The starting design was a 78-residue minibinder modelled against an acetyltransferase (GNAT) domain-containing protein from Hyphomicrobiales. Every structure and effect described here came from structure prediction, and binding was never measured.

Target sequence: MTTPKIEPPCPIAAAHDRTPFGCGNPVLDDWLKQRALSSEGRSARTYVLCSGETVIGYYCLATGAEKRVGMPKKIRQGNPDPVPLIIIGRLAVDSRFHGQGLGAALLKDALTRAAAASEIVGARAVLVHAIDDKAVAFYAKAQFVEFPGGSRTMFLPIETLLAAISKE

Starting design: MSVSEQLEELKREVIRFYYDFRRKGFEITASFIRELRSHAKRFRRLYREAGEKDERVLREILFYFFKILDGIKDGPRQ

Predicted structure:
Amino acid sequence: MTTPKIEPPCPIAAAHDRTPFGCGNPVLDDWLKQRALSSEGRSARTYVLCSGETVIGYYCLATGAEKRVGMPKKIRQGNPDPVPLIIIGRLAVDSRFHGQGLGAALLKDALTRAAAASEIVGARAVLVHAIDDKAVAFYAKAQFVEFPGGSRTMFLPIETLLAAISKE
Amino acid sequence: MSVSEQLEELKREVIRFYYDFRRKGFEITASFIRELRSHAKRFRRLYREAGEKDERVLREILFYFFKILDGIKDGPRQ
Repeated sequence: MTTPKIEPPCPIAAAHDRTPFGCGNPVLDDWLKQRALSSEGRSARTYVLCSGETVIGYYCLATGAEKRVGMPKKIRQGNPDPVPLIIIGRLAVDSRFHGQGLGAALLKDALTRAAAASEIVGARAVLVHAIDDKAVAFYAKAQFVEFPGGSRTMFLPIETLLAAISKE
Repeated sequence: MSVSEQLEELKREVIRFYYDFRRKGFEITASFIRELRSHAKRFRRLYREAGEKDERVLREILFYFFKILDGIKDGPRQ
């Protein structure tokens, strides 16, 4: 059995087939199918991982800011208020393709784009909201650190990201 | 001009800058780099002064910076 080659993540386009996508979370499935393309230019930028033309994973990048006072010291020191951030708003892999490292590949691509953006626009960290403890563990392996209080809001300081990229 | 008005002006300039970049086939020149850095510097300054009412325009400007960065990374191939 052959599977079409998996291409690197690229910006979402109308030609991408989102219909069969299912990651096990209907909120994430429905957003990709119904909202992602129409959200381009408004709230988020969506990047898709495809096998052929079929979407098998995606993430979205957005921007935001958070009050300095609520952040850990290593983000706050020397940074403006509010602190500019890059947010990975969503990241999902089709259930049929779990267990193949595709989530990590998507995250690596997202962080590469975030690093480039940070050098231009002055973002100080990447922020995610992990949906459950499994997601917390996933992001923690990439050096994201949870905010105090168990909210599953996690951050990766840009300096940590840049250091990791330069070792590769 | 107010911070909000300056942000709307910057938004228009960054959008125009992106479409000029696209129209020229994503050509990267010294003047392109200087202009990009100038827009980024102005954005960082205004971001520090922006309030909650400016959140939408800030997101719009950053979205176009992402489109510019995508063009730098992928060029005319994409």

The binder met the target with its second and third helices. Binder Leu36, Ala40, Phe43, Phe65 and Leu69 gathered around Ile120 and Val121, at the end of a target helix, while Leu62 and Phe66 reached the neighbouring strands. Binder Asp70 formed salt bridges with target Arg45 and Arg113 and a hydrogen bond with target Tyr47. Each mutant was compared with the template, the best design up to that point.

## Position 66

Phe66→Leu was predicted to strengthen binding greatly. In the binder's third helix, the phenylalanine had touched target Leu61, Thr63, Ile86 and Ala117. Leucine kept Leu61 and added Arg45, while binder Tyr47 lost its contact with target Ala65. Since the smaller residue had fewer partners, the advantage may have lain in fit, with a rigid ring being too bulky here for the helix to settle comfortably. This mutant became the template.

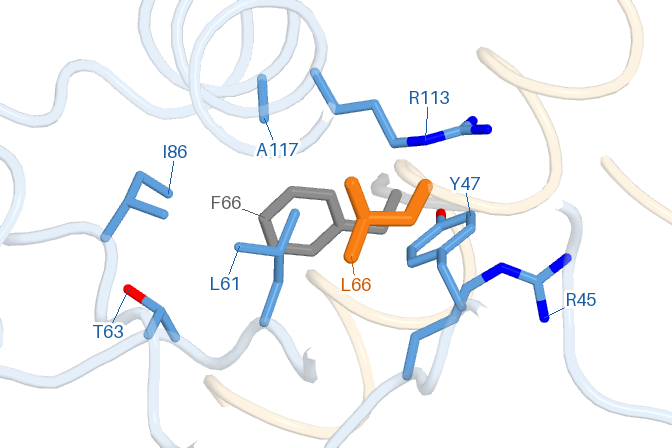
Phe66→Leu, with the old side chain in gray, the new one in orange and target residues, including Arg45, Leu61, Thr63 and Ile86, in blue. Throughout, dashed lines are the polar contacts of just the one model drawn; a bond that most other predictions lack is treated as absent in the text.

## Positions 63 and 77

With Phe63→Tyr/Arg77→Asn, the modelled interface improved. Tyrosine preserved the ring's contacts with target Glu40, Gly41 and Arg45 and added hydrogen bonds to Glu40 and Arg45, as suits a hydroxyl among charged groups. Binder Arg59 also gained contact with target Ala62. Position 77, in a binder loop, made no lasting contact with either side chain. The new hydrogen bonds offered a plausible explanation, but neither change was tested alone. Both were carried forward.

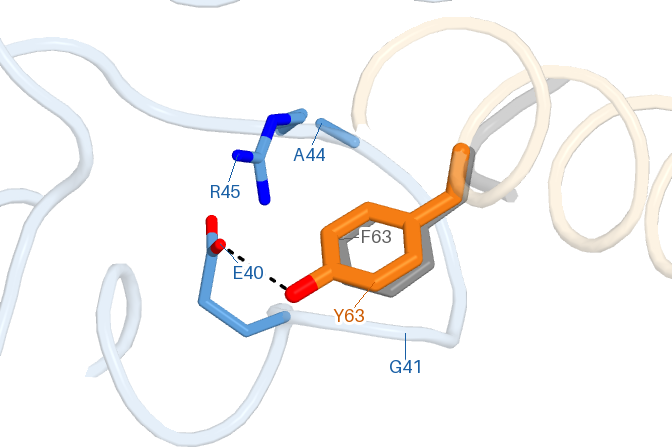
Phe63→Tyr beside target Glu40, Gly41, Ala44 and Arg45.

## Positions 36 and 44

Leu36→Val/Arg44→Glu came out far behind in the prediction. In the template's second helix, Leu36 rested on target Ile120, and Arg44 lay across Ile120, Val121 and Gly122, donating hydrogen bonds to the backbone of Glu119 and Ile120. The mutant could not be placed reliably on the target. Glutamate cannot donate those bonds and would bring negative charge to exposed carbonyls at the helix end, while valine has less reach than leucine. Either could have been responsible, and the template was retained.

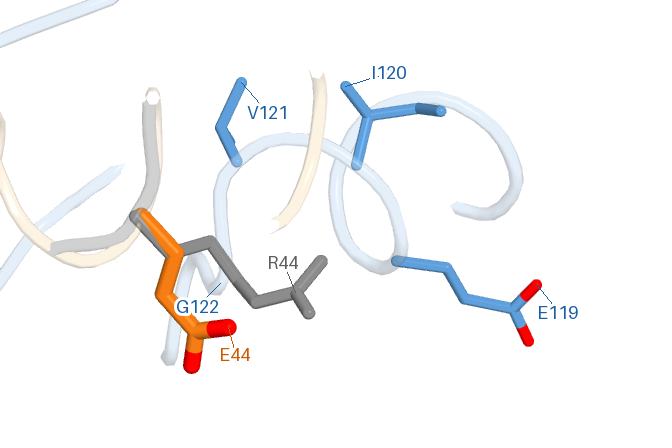
Arg44→Glu, with the mutant laid onto the template's pose near target Glu119, Ile120, Val121 and Gly122.

## Positions 58 and 60

Leu58→Val/Glu60→Lys was markedly inferior by the score. Binder Leu58 had only grazed target Thr63, and Glu60 had lain against target Arg42. The mutant adopted another pose, in which neither new residue held a contact. Lysine may have been repelled by Arg42, or valine, a poorer helix former, may have unsettled the third helix. The two effects could not be separated, and both changes were dropped.

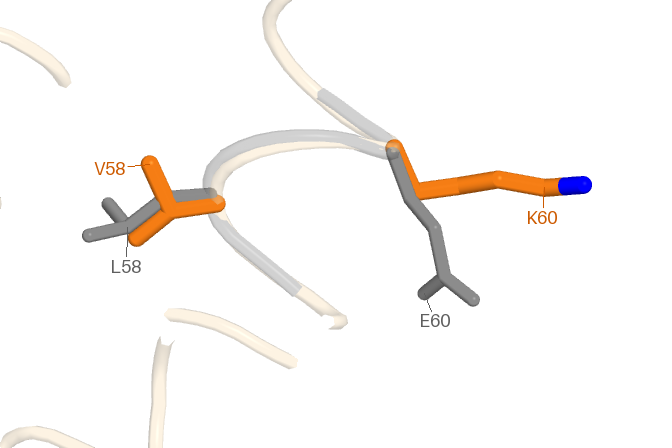
Leu58→Val/Glu60→Lys, with the template laid onto the new pose and no target residue near enough to be drawn.

## Position 36

Leu36→Ile was predicted to diminish binding sharply. Isoleucine still touched target Ile120 and also reached Glu119, but the binder as a whole sat differently. Isoleucine, like the valine tried earlier, branches next to the backbone, which may suit this helical position poorly. The contacts alone did not explain the loss, and leucine stayed.

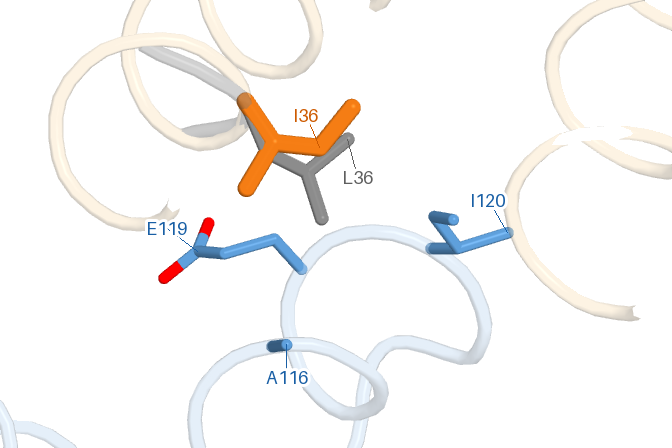
Leu36→Ile near target Ala116, Glu119 and Ile120, with the template laid onto the new pose.

## Position 47

The Tyr47→Phe mutant was superior by the score. This tyrosine, in the binder's second helix, had hydrogen-bonded to target Thr63 and the backbone of Gly64 while touching Pro84. Phenylalanine gave up both bonds and lay against Gly64 and Pro84. The ring was apparently what mattered, and the bonds may not have repaid the cost of stripping water from the hydroxyl. The change entered the template.

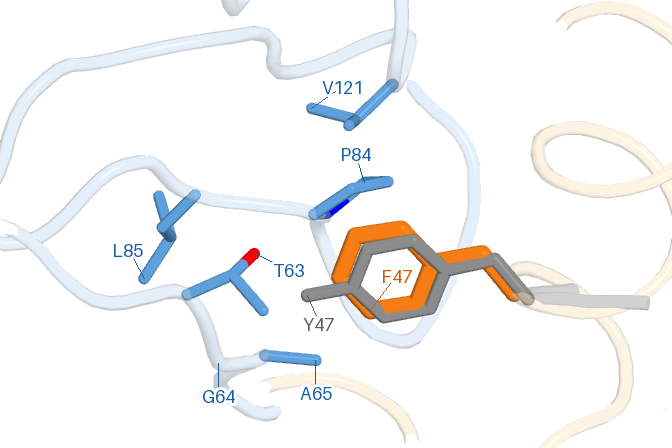
Tyr47→Phe among target residues including Thr63, Gly64, Ala65 and Pro84.

## Position 63

With Tyr63→Arg, the modelled interface deteriorated severely. The binder moved to a different pose, and the arginine retained none of the tyrosine's contacts with target Glu40, Gly41 and Arg45. Although it could in principle have paired with Glu40, it removed the ring and added positive charge near Arg45, which probably outweighed that opportunity. Tyrosine was kept.

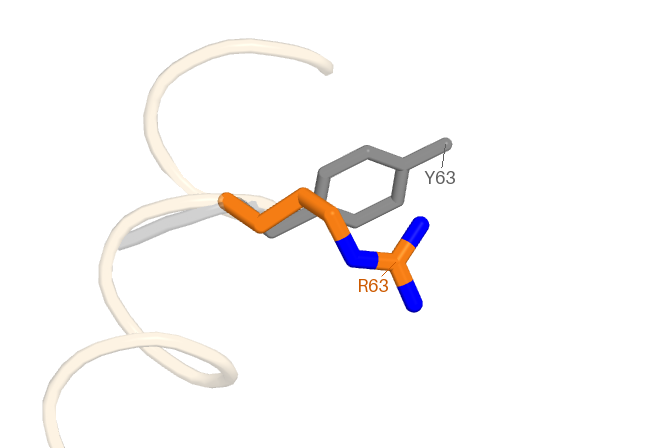
Tyr63→Arg, with the template laid onto the new pose and no target residue within drawing range.

## Position 48

Arg48→Leu left predicted binding essentially unchanged. The arginine, in the binder's second helix, had no persistent partner on the target, whereas leucine reached Pro80 and Pro84. Meanwhile, binder Phe47 lost contact with target Gly64, and binder Arg59 with target Thr63. The new hydrophobic contacts may simply have offset those losses, and the change was not adopted.

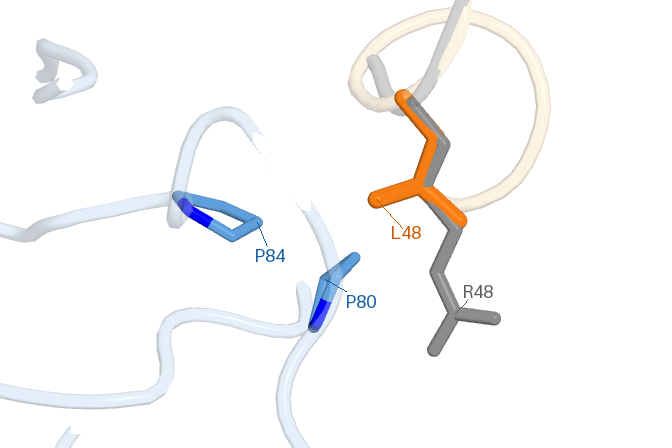
Arg48→Leu next to target Pro80 and Pro84.

## Position 40

Ala40→Leu was predicted to weaken binding substantially. The binder's alanine had sat directly against target Ile120, and with leucine no dependable binding arrangement emerged. A methyl group probably filled the available room, so that a longer side chain would have held the second helix away from the target. The template kept its alanine.

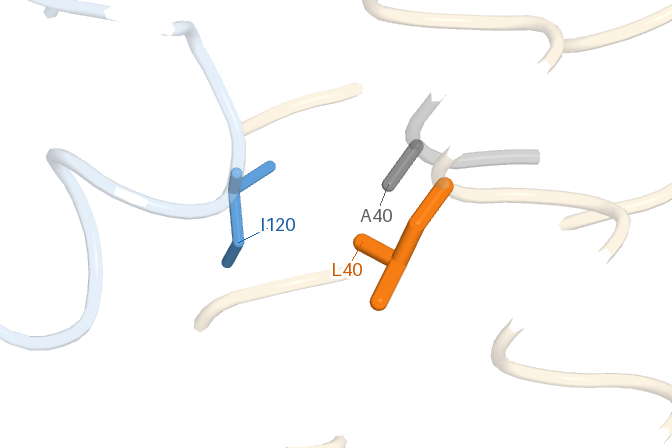
Ala40→Leu beside target Ile120.

## Position 62

Leu62→Ile proved far inferior by the score. From the third helix, leucine had contacted target Ala62, Thr63 and Ile86. Isoleucine kept Thr63 and found Val121 but lost the other two. Binder Tyr63 gained target Ala44, yet Phe47 lost Gly64 and Arg59 lost Ser43 and Ala62. Moving the branch toward the backbone seemed to shorten the reach into the target's strands and disturb neighbouring contacts. The change was discarded.

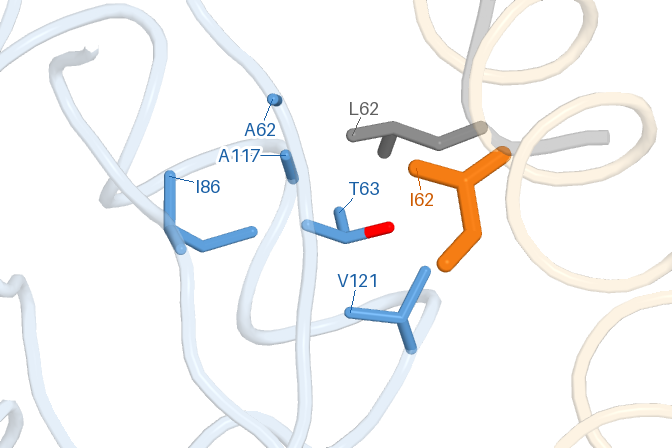
Leu62→Ile with target Ala62, Thr63, Ile86, Ala117 and Val121.

## Position 62 again

Leu62→Phe was predicted to boost binding. The ring retained leucine's contacts with target Ala62, Thr63 and Ile86 and extended to Ala117 and Val121, bridging the strands and the helix. Binder Phe47 also gained target Thr63 and Ala65. Together with the isoleucine result, this suggested a hydrophobic hollow that favoured reach and a broad surface. The mutant became the template.

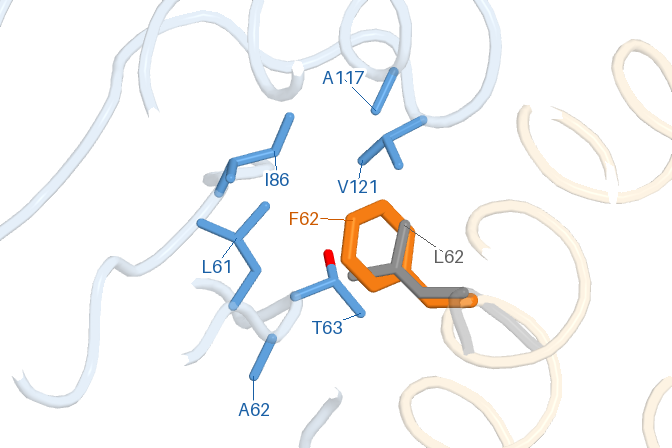
Leu62→Phe amid target Leu61, Ala62, Thr63, Ile86, Ala117 and Val121.

## Position 67

Lys67→Tyr fell well behind the template in the prediction. The lysine, in the third helix, had lain against target Arg45 despite their like charges. Tyrosine kept that contact, removed the charge and hydrogen-bonded to the backbone of target Gly41. However, binder Tyr63 lost its hydrogen bond to Arg45 while gaining contact with Ala44, and binder Arg59 lost target Ser43 and Thr63. A second ring one turn from Tyr63 may have crowded this arrangement. Lysine remained.

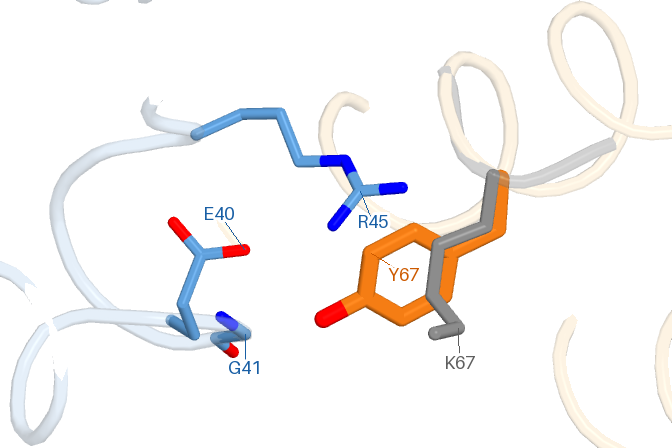
Lys67→Tyr near target Glu40, Gly41 and Arg45.

## Position 43

Phe43→Tyr came out level with the template in the prediction. Both rings rested on target Val121 from the second helix, and the hydroxyl found no hydrogen-bond partner on the target. Binder Phe47 and Arg59 lost contact with target Thr63 at no evident cost. The hydroxyl appeared to be tolerated without contributing, and phenylalanine was retained.

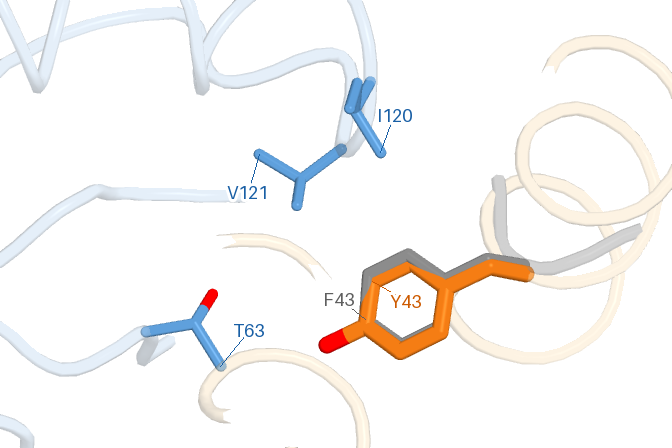
Phe43→Tyr with target Thr63, Ile120 and Val121.

## Positions 60 and 74

Glu60→Gln/Asp74→Tyr was comparable to the template by the score. Glutamine lay against target Arg42 as glutamate had. Binder Asp74 had made no stable contact, and tyrosine only brushed target Arg113, while binder Lys73 was no longer close to that like-charged residue. These shifts at the edge of the interface seemed too small to matter, and neither change was kept.

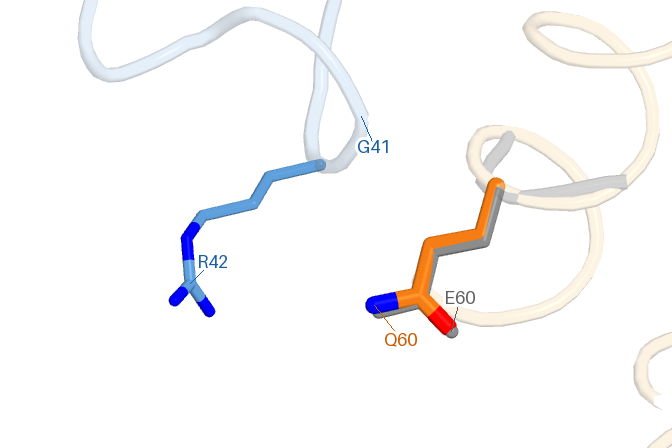
Glu60→Gln from the double mutant, beside target Gly41 and Arg42.

## Position 60

Glu60→Gln alone made no appreciable difference to predicted binding. The contact with target Arg42 persisted, and binder Arg56 no longer lay near that arginine. Negative charge at position 60 therefore appeared dispensable, although this did not establish whether the positive lysine tried earlier was tolerable. The template was left as it stood.

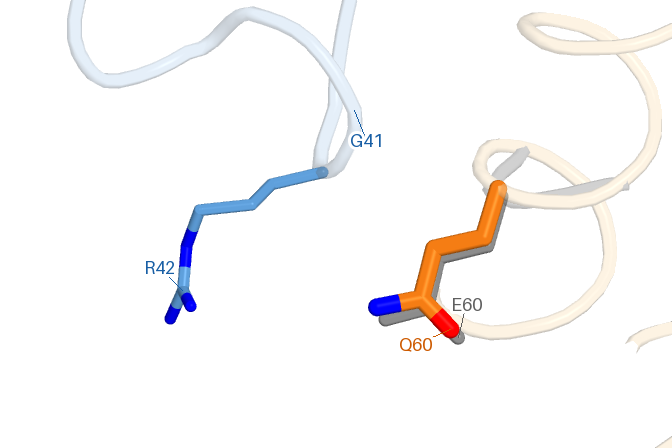
The single change Glu60→Gln near target Gly41 and Arg42.

## The final design and the target's preferences

The best design overall carried Tyr47→Phe/Leu62→Phe/Phe63→Tyr/Phe66→Leu/Arg77→Asn. It was far superior to the starting design by the score, and its interface was predicted with confidence.

Final design: MSVSEQLEELKREVIRFYYDFRRKGFEITASFIRELRSHAKRFRRLFREAGEKDERVLREIFYYFLKILDGIKDGPNQ

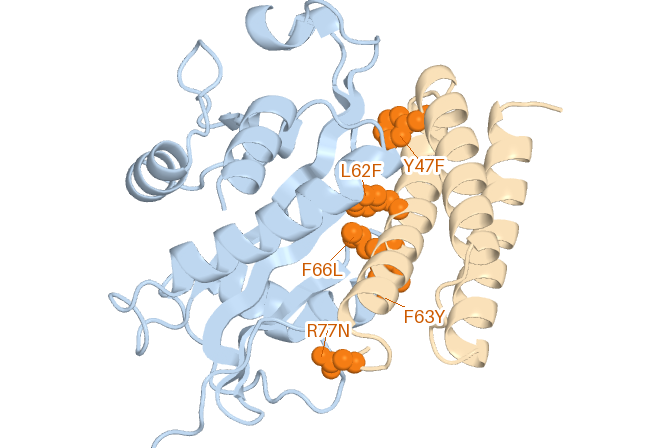
The final complex, with the target in pale blue, the binder in pale orange and the side chains that differ from the start as orange spheres.

The predictions favoured a closely fitted hydrophobic centre. Around target Ile120 and Val121, this meant leucine at binder position 36, a small alanine at 40 and an aromatic ring at 43, supported by the untested Phe65 and Leu69. Against the target's strands, phenylalanine was preferred at 47 and 62, but the smaller leucine at 66.

At the polar margins, the favoured design placed Tyr63 against target Glu40 and Arg45, with a flexible lysine at 67. It also kept Arg44 bonded to the end of the target helix and Asp70 between target Arg45 and Arg113, although the former was never varied alone and the latter never at all. Positions 48, 60 and 74 accepted some substitutions without predicted benefit.

The predictions argued against branching next to the backbone at 36 and 62, bulk at 40, arginine at 63 and tyrosine at 67. Charge reversals at 44 and 60 remained suspect, having been tried only alongside other changes. Overall, the modelled target rewarded side chains whose shape preserved their neighbours' contacts, and an added hydrogen bond or the removal of a like charge did not by itself ensure a better design.